Can a small antibody domain be tuned, a few residues at a time, to hold a bacterial regulator more tightly? The target is a two component transcriptional regulator of the winged helix family, from the Microgenomates group; the sequence shown may be just one domain of it. The binder is a nanobody, which reaches its target mainly through three loops: CDR1, CDR2 and CDR3. All structures and binding effects here are computed predictions, and none has been measured. Residues are numbered sequentially along each chain.

Target sequence: MKRVLIVDDDSDLLKLYKQAFLNASFLVDDVSTIPSAEKLIASKKYDLILLDLLFPSTDTLSTIRFIRNKNTLNSETPILVLTNLETGEKTKKALEYGANECLFKVTQTPGAITKTALRLIGNNHSYTNH

Starting binder: QVQLQQSGGGLVQAGGSLRLSCAASGRIPSSSFVGWFRQAPGKEREFVGGILWSDGSTTYADSVRGRFTISRDDAKATVYLQMNSLKPEDTAVYYCATVDLKKKRAYLGSYGIWGQGTQVTVSS

In silico complex, binder last:
């Protein structure tokens, strides 16, 4: 079974996304704060990290850089970012900092998010080590 | 309160074109995103494409990119979906909807105003 970490400070969205990933046969950890996310990232290997970019009091861009610069369990784990269209500069920086893809919450069903997650996990197994 | 009135659907042969319209009863705020969605029988509603009202930039689902074009007429508060090279897989009820991107927690469930839906049927 694949394991996902879902990071979003909105409890209703966490429930919604968690159910979608459970329906897609994932093991799911969900957290509502960056410190809790970082603790899990340091202690568990994930197949995907789903990261909301829009935490109002925290710089989530620095979290992406932190994940990528660790020699840890998750330094190469796919990061799928959820954001809004108004955050175009943040979207570009998230990709520069090592996010694999950004999706806009206003355009994506939970089912579409899980399909993108599966694709990113599959791509991570192809040419990355050759 | 703004209402969305849709028109322009119908039956067309594969390879054909249709243009859908979505007219708002009032002004569309500049912070709005206007999206087109579709739902085939027995399937989840899916995003097709949309337009950010502030700068007119467009976004499309991969399944329609290069075949569908979204445009707007600001004076008429109307959004158009031009559908070219139609395939039987495009058969669905098409909906337009608006969401205010300034809202905290804007996501797919934040679309507060929906058009009534327009059937598009593509025969082989």

How does the starting design sit? Its long CDR3 does most of the work. There, binder L101 rests against target E86 and V106, R105 forms a salt bridge with target D10, and Y107 covers target L13, L16 and K105. L108 lies along target T107, Q108 and T109 while its backbone hydrogen-bonds with the backbone of target K105. The side chain of Y111 hydrogen-bonds to the backbone of target V106. From CDR1, F33 touches target L85 and T107, and framework F47 also meets T107. This is the first reference; each round is judged against the best design so far.

What happens if CDR3 is changed at two places, L108V+Y111R, trimming one greasy side chain and replacing an aromatic with a positive charge? Predicted binding is weaker, so the reference stays. In the reference, L108 covers target T107 to T109 and Y111 bonds to the backbone of V106. The variant's modelled placement is too uncertain to say what replaces them, though valine's smaller size may leave less to cover that stretch.

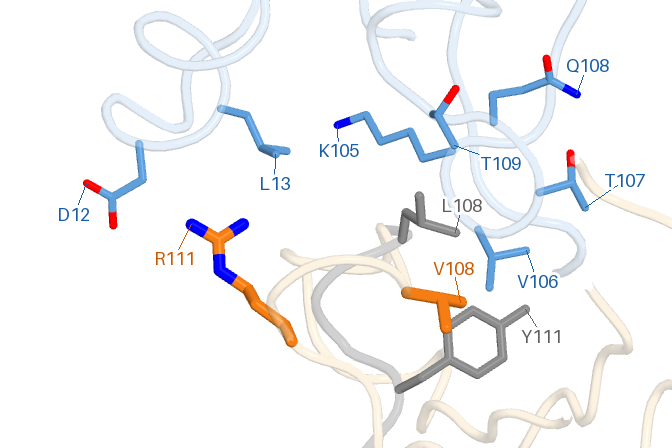
Close-up of L108V+Y111R with target K105, V106, T107, Q108 and T109; the old side chains are gray, the new ones orange and the target's residues blue. Dashes in these pictures mark polar contacts in a single prediction; a bond that most other predictions lack is treated as absent in the text.

And T59A+V99M+L101R, one mutation in CDR2 and two in CDR3? This trio is predicted to be strongly damaging and is dropped. T59 and V99 make only slight contact with target L85 and V106, while L101 sits firmly on target E86 and V106. No dependable pose shows the new contacts; possibly a charged arginine suits greasy V106 poorly.

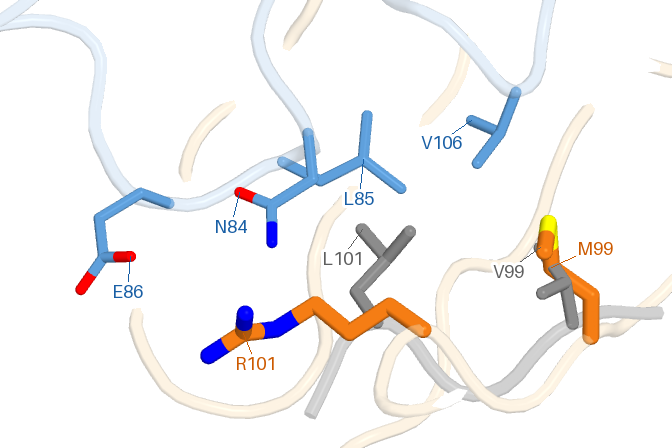
Close-up of V99M and L101R with target N84, L85, E86 and V106.

Suppose S57R adds a long, charged side chain in CDR2 while R105S removes one from CDR3. Which way does the balance tip? The pair is predicted to be advantageous and becomes the reference. S57 had no steady contact, but R57 hydrogen-bonds to the backbone of target L85. S105 gives up the salt bridge with target D10 yet keeps a hydrogen bond to it, and neighboring K104 gains a salt bridge with target D9. The new polar contacts may compensate for the lost one, but the two mutations can't be credited separately.

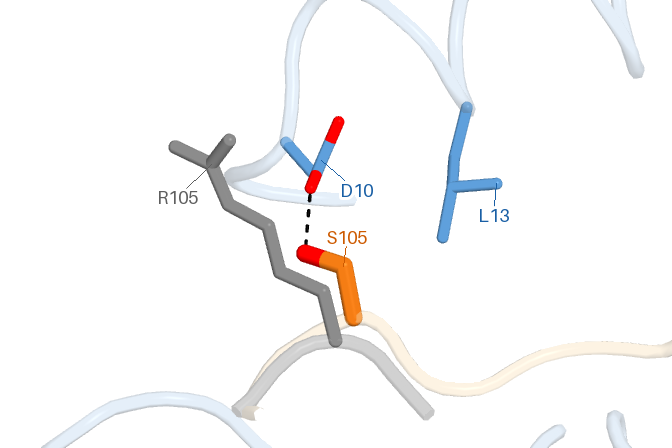
Close-up of R105S with target D10 and L13.

With K104 now paired to an acid, what do K104Q+Y107R do in CDR3? They come out behind in the prediction, and the reference is kept. Q104 loses the salt bridge with target D9, and R107 keeps L13 but not L16 or K105. Binder L108 also loses its contact with target T107. Arginine and target K105 are both positive, so repulsion may contribute.

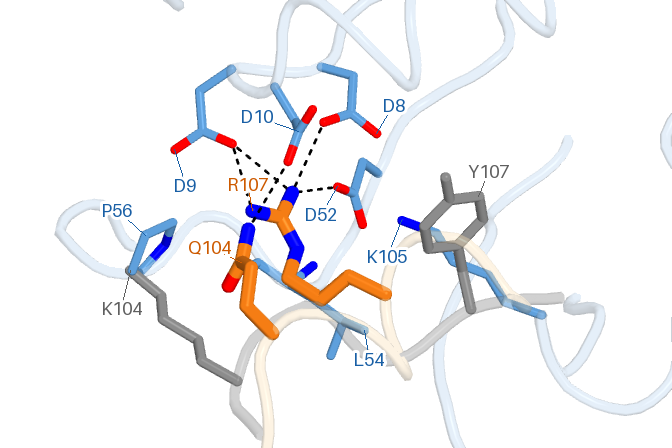
Close-up of K104Q+Y107R near target D8, D9, D10 and K105, with the old binder laid onto the new pose.

Could S54R in CDR2 and L108F in CDR3 work together, one adding charge and the other an aromatic ring? The pair is superior by the score and is carried forward. R54 only grazes target E86. F108 keeps every contact L108 had, including the backbone bond with K105, and T59 now rests on target L85, although S105 loosens its hold on D10. Phenylalanine's greater bulk may fill the site at 108 better, but the gain belongs to the pair.

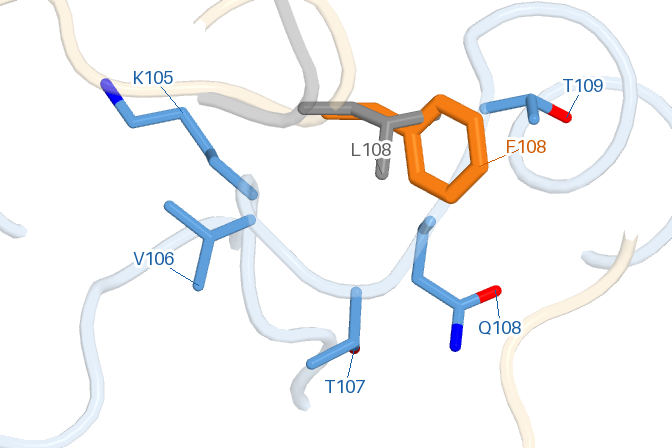
Close-up of L108F with target K105, V106, T107, Q108 and T109.

What about L101Y+Y111A, adding a ring at one CDR3 position and removing one at another? Predicted binding is much weaker, so neither mutation is kept. In the reference, both residues lean on target V106, and Y111 also bonds to its backbone. The variant's pose is too unsure to read, but alanine has no hydroxyl with which to remake that bond.

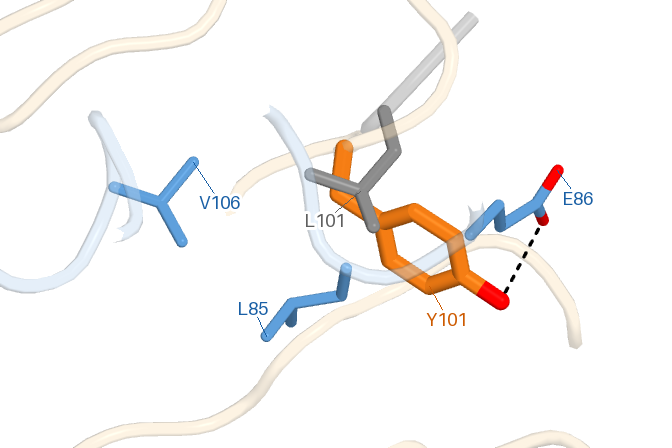
Close-up of L101Y with target L85, E86 and V106.

Does CDR3 accept S105L+Y107G, a greasy residue for a polar one and almost nothing for a tyrosine? By prediction the change is severely harmful, and the reference stands. L105 turns from target D10 and L13 to N84 and V106. G107 leaves only faint contact with L13, Y17 and K105, and binder F33, V99 and L101 lose contacts too. Having no side chain, glycine probably cannot cover what Y107 covered.

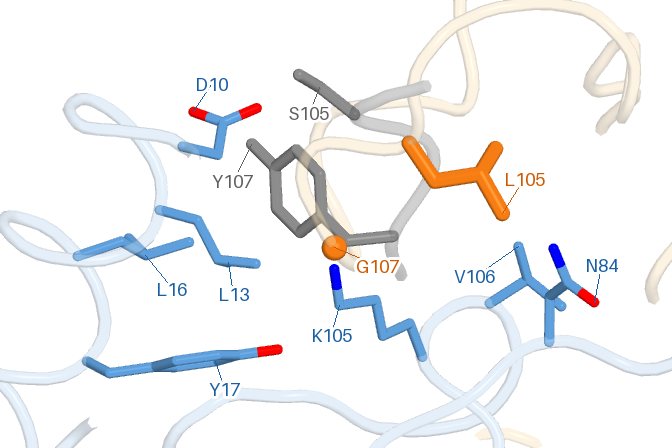
Close-up of S105L+Y107G with target D10, L13, L16, N84, K105 and V106.

Now take A106R+F108T, a large charge beside a small polar residue. How does CDR3 fare? It falls far behind in the prediction, and the reference remains. Oddly, T108 keeps the old contacts and adds V106 and a hydrogen bond to the backbone of target Q108, while R106 brushes several residues. R57 loses its bond to L85's backbone. The contact list doesn't fully explain so large a drop; threonine's lack of aromatic bulk is one possible reason.

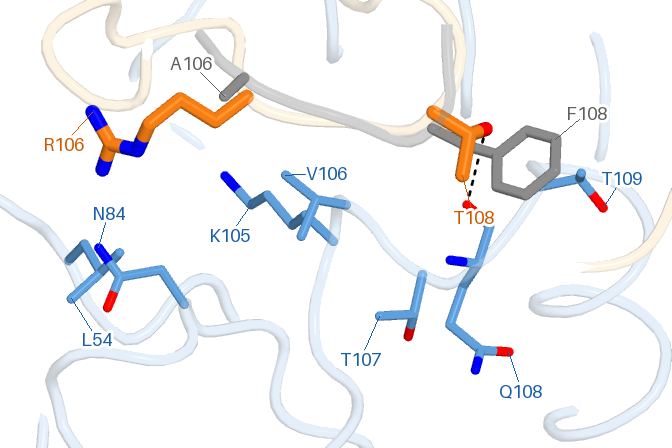
Close-up of A106R+F108T with target L54, N84, K105, V106, T107, Q108 and T109.

If threonine is small, serine is smaller: what of F108S joined by T59D in CDR2? This is predicted to be highly damaging, and it is set aside. F108 had covered target T107, Q108 and T109, and T59 had rested on L85. The new arrangement is too poorly defined to describe, though an acid facing a greasy leucine and a tiny side chain at 108 both look like poor replacements.

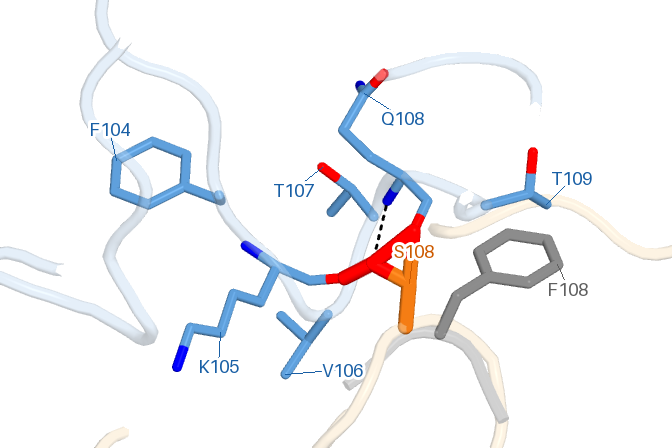
Close-up of F108S with target F104, K105, V106, T107, Q108 and T109.

Would Y107I, greasy but without a ring, do better in company with A106D? The score puts the pair far below the reference, which is unchanged. I107 touches target Y17 and K105 but leaves L13 and L16, and D106 finds no steady partner. Contacts from binder F33, T59 and V99 disappear as well. Isoleucine also offers no polar group near target K105, which may matter.

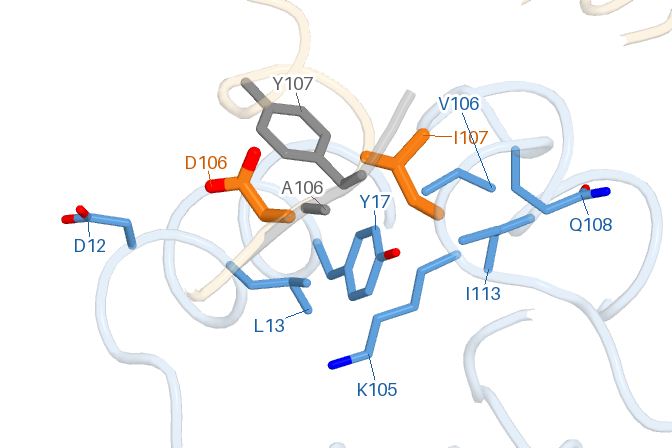
Close-up of A106D+Y107I with target D12, L13, Y17, K105, V106 and Q108.

How does the site take F108E+Y111L, an acid for one aromatic and a plain greasy chain for the other? Very badly, by prediction, so the reference carries on. E108 keeps the backbone bond with K105 but loses T107, while L111 only skims V106. R57 and T59 both lose their contacts with target L85. Leucine cannot make the side-chain hydrogen bond that Y111 made, a likely part of the loss.

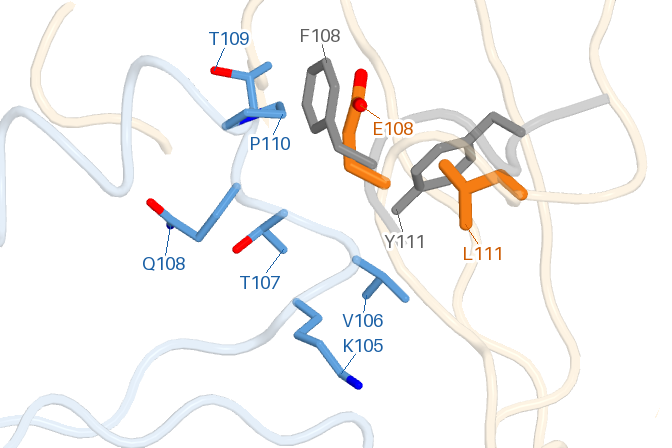
Close-up of F108E+Y111L with target K105, V106, T107, Q108, T109 and P110.

Try the acid one position earlier: what do Y107E in CDR3 and L52V in CDR2 bring? The pair comes out ahead in the prediction and sets the new reference. E107 touches the same target residues as the tyrosine did, L13, L16 and K105, while V52 moves from E86 to L85. Glutamate's negative charge may suit positive K105, though no salt bridge is modelled and V52 may share the credit.

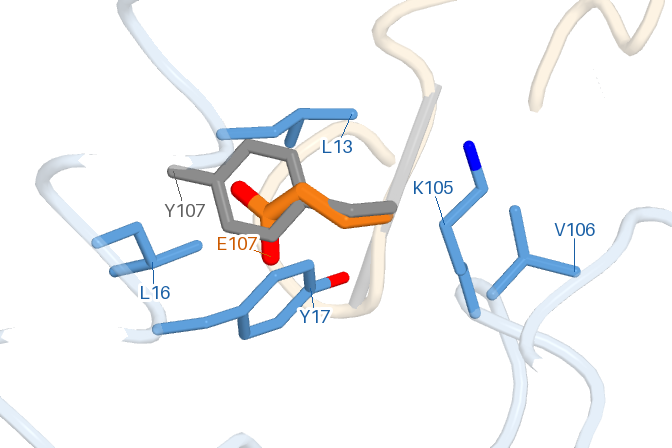
Close-up of Y107E with target L13, L16, Y17, K105 and V106.

Is there room for S110L in CDR3, tested alongside V52L, which restores the original leucine? Together they are predicted to be very harmful, so V52 and S110 stay. The binder shifts. L110 makes many slight contacts, among them target L13, L16 and K105, but F33, V99 and E107 each lose one, and L52 merely grazes E86. The scattered new contacts may not repay those losses; which mutation is at fault remains open.

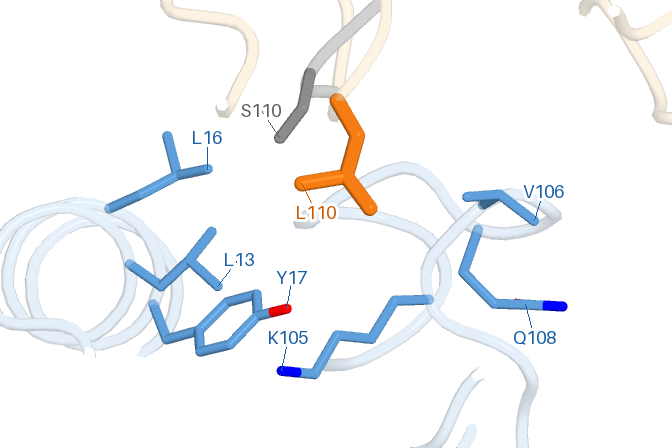
Close-up of S110L with target L13, L16, Y17, K105, V106 and Q108, with the old binder laid onto the new pose.

What do the gentler swaps V99I+L101T do? They are inferior by the score, and the reference holds. I99 has a weaker touch on target V106 than V99 had. T101 hydrogen-bonds to target E86 but no longer covers V106, and F33 loses V106 too. One polar bond perhaps fails to repay the greasy contact given up.

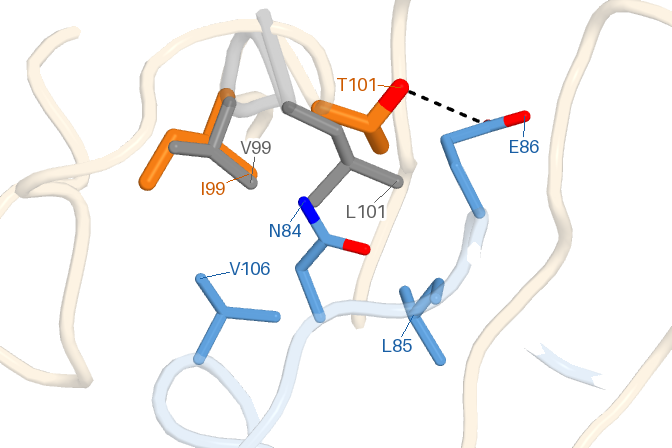
Close-up of V99I+L101T with target N84, L85, E86 and V106.

Where earlier swaps at 111 changed much of the tyrosine, Y111F removes only its hydroxyl. What happens when it is paired with F108K? Predicted binding is far weaker, and the reference is retained. Y111 used that hydroxyl to bond to the backbone of target V106, and phenylalanine cannot. No trustworthy pose shows the rest, and F108K may be responsible for much of the drop.

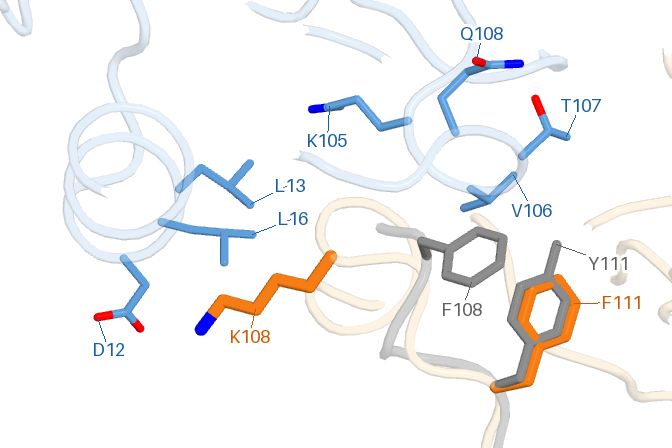
Close-up of F108K+Y111F with target L13, K105, V106, T107 and Q108, with the variant laid onto the earlier design's pose.

Suppose S110L returns with new partners, S30D in CDR1 and G109E in CDR3. Does the company matter? This trio is predicted to be helpful and becomes the reference. The binder shifts again, and L110 now rests firmly on target D12, L13 and L16, while E109 reaches L16 and P110. S105 regains its hydrogen bond to D10, though R54 loses a salt bridge with E86. D30 touches nothing steadily. A greasy leucine fits beside L13 and L16, but the credit stays with the trio.

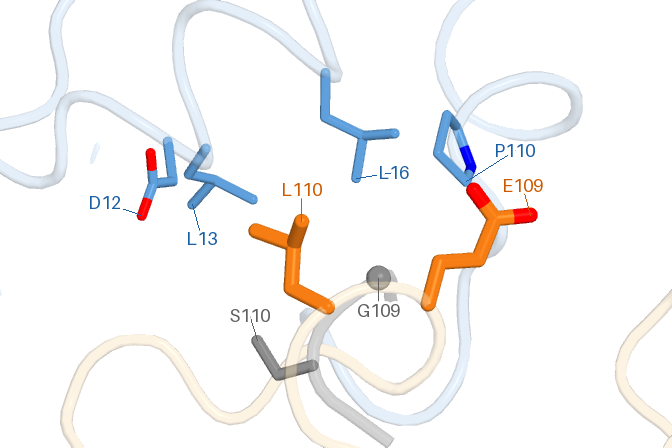
Close-up of G109E+S110L with target D12, L13, L16 and P110, with the old binder laid onto the new pose.

Finally, can F33Y+E107S refine this arrangement? The pair is predicted to be severely damaging and is rejected. Y33 keeps F33's contacts with target L85 and V106, but S107 exchanges L13 and L16 for K105. Framework F37 loses T109 and E109 loses P110. Serine is shorter than glutamate and uncharged, which may explain part of the fall.

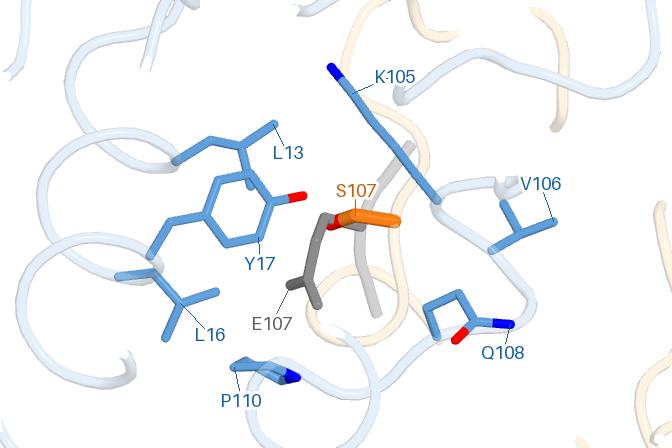
Close-up of E107S with target L13, L16, Y17, K105, V106, Q108 and P110.

The overall best is therefore the design carrying S30D+G109E+S110L on top of the earlier gains, and it is predicted to be far superior to the start.

Final binder: QVQLQQSGGGLVQAGGSLRLSCAASGRIPDSSFVGWFRQAPGKEREFVGGIVWRDGRTTYADSVRGRFTISRDDAKATVYLQMNSLKPEDTAVYYCATVDLKKKSAEFELYGIWGQGTQVTVSS

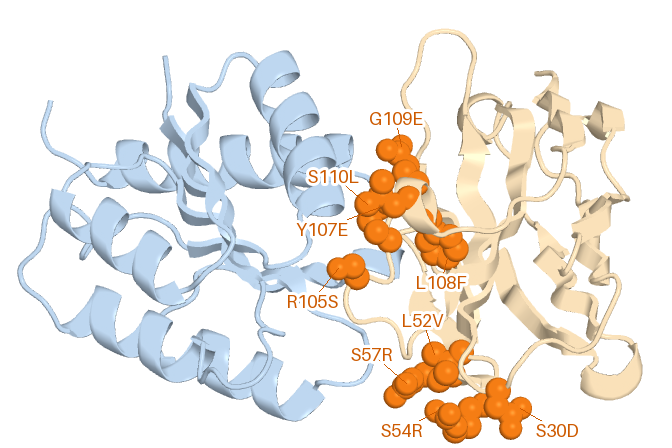
The whole final complex, with the target pale blue, the binder pale orange and the side chains that differ from the start shown as orange spheres.

What does this target want from a binder? The predictions favor a CDR3 that covers the greasy patch around target L13, L16 and V106 while offering polar groups to its edges. At 108 they favor phenylalanine: threonine, serine, glutamate and lysine all fall far behind, though always with a partner mutation. At 107 glutamate does best, while arginine, glycine, isoleucine and serine lose. Y111 is worth keeping, since arginine, alanine, leucine and phenylalanine all appear in losing combinations; in the final model its side chain hydrogen-bonds to target D10. L101 likewise has no successful replacement.

At 105, small, polar serine is favored near D10, and leucine is not. Arginine at 57 ends in a salt bridge with target E86. Leucine at 110 depends on its setting, losing in one combination and winning beside E109. The changes to avoid are small or charged residues at 108, a positive charge at 107 near target K105, and the loss of the tyrosine at 111. Because every round joins mutations, these are leanings, not isolated effects, and testing them singly would be the natural next step.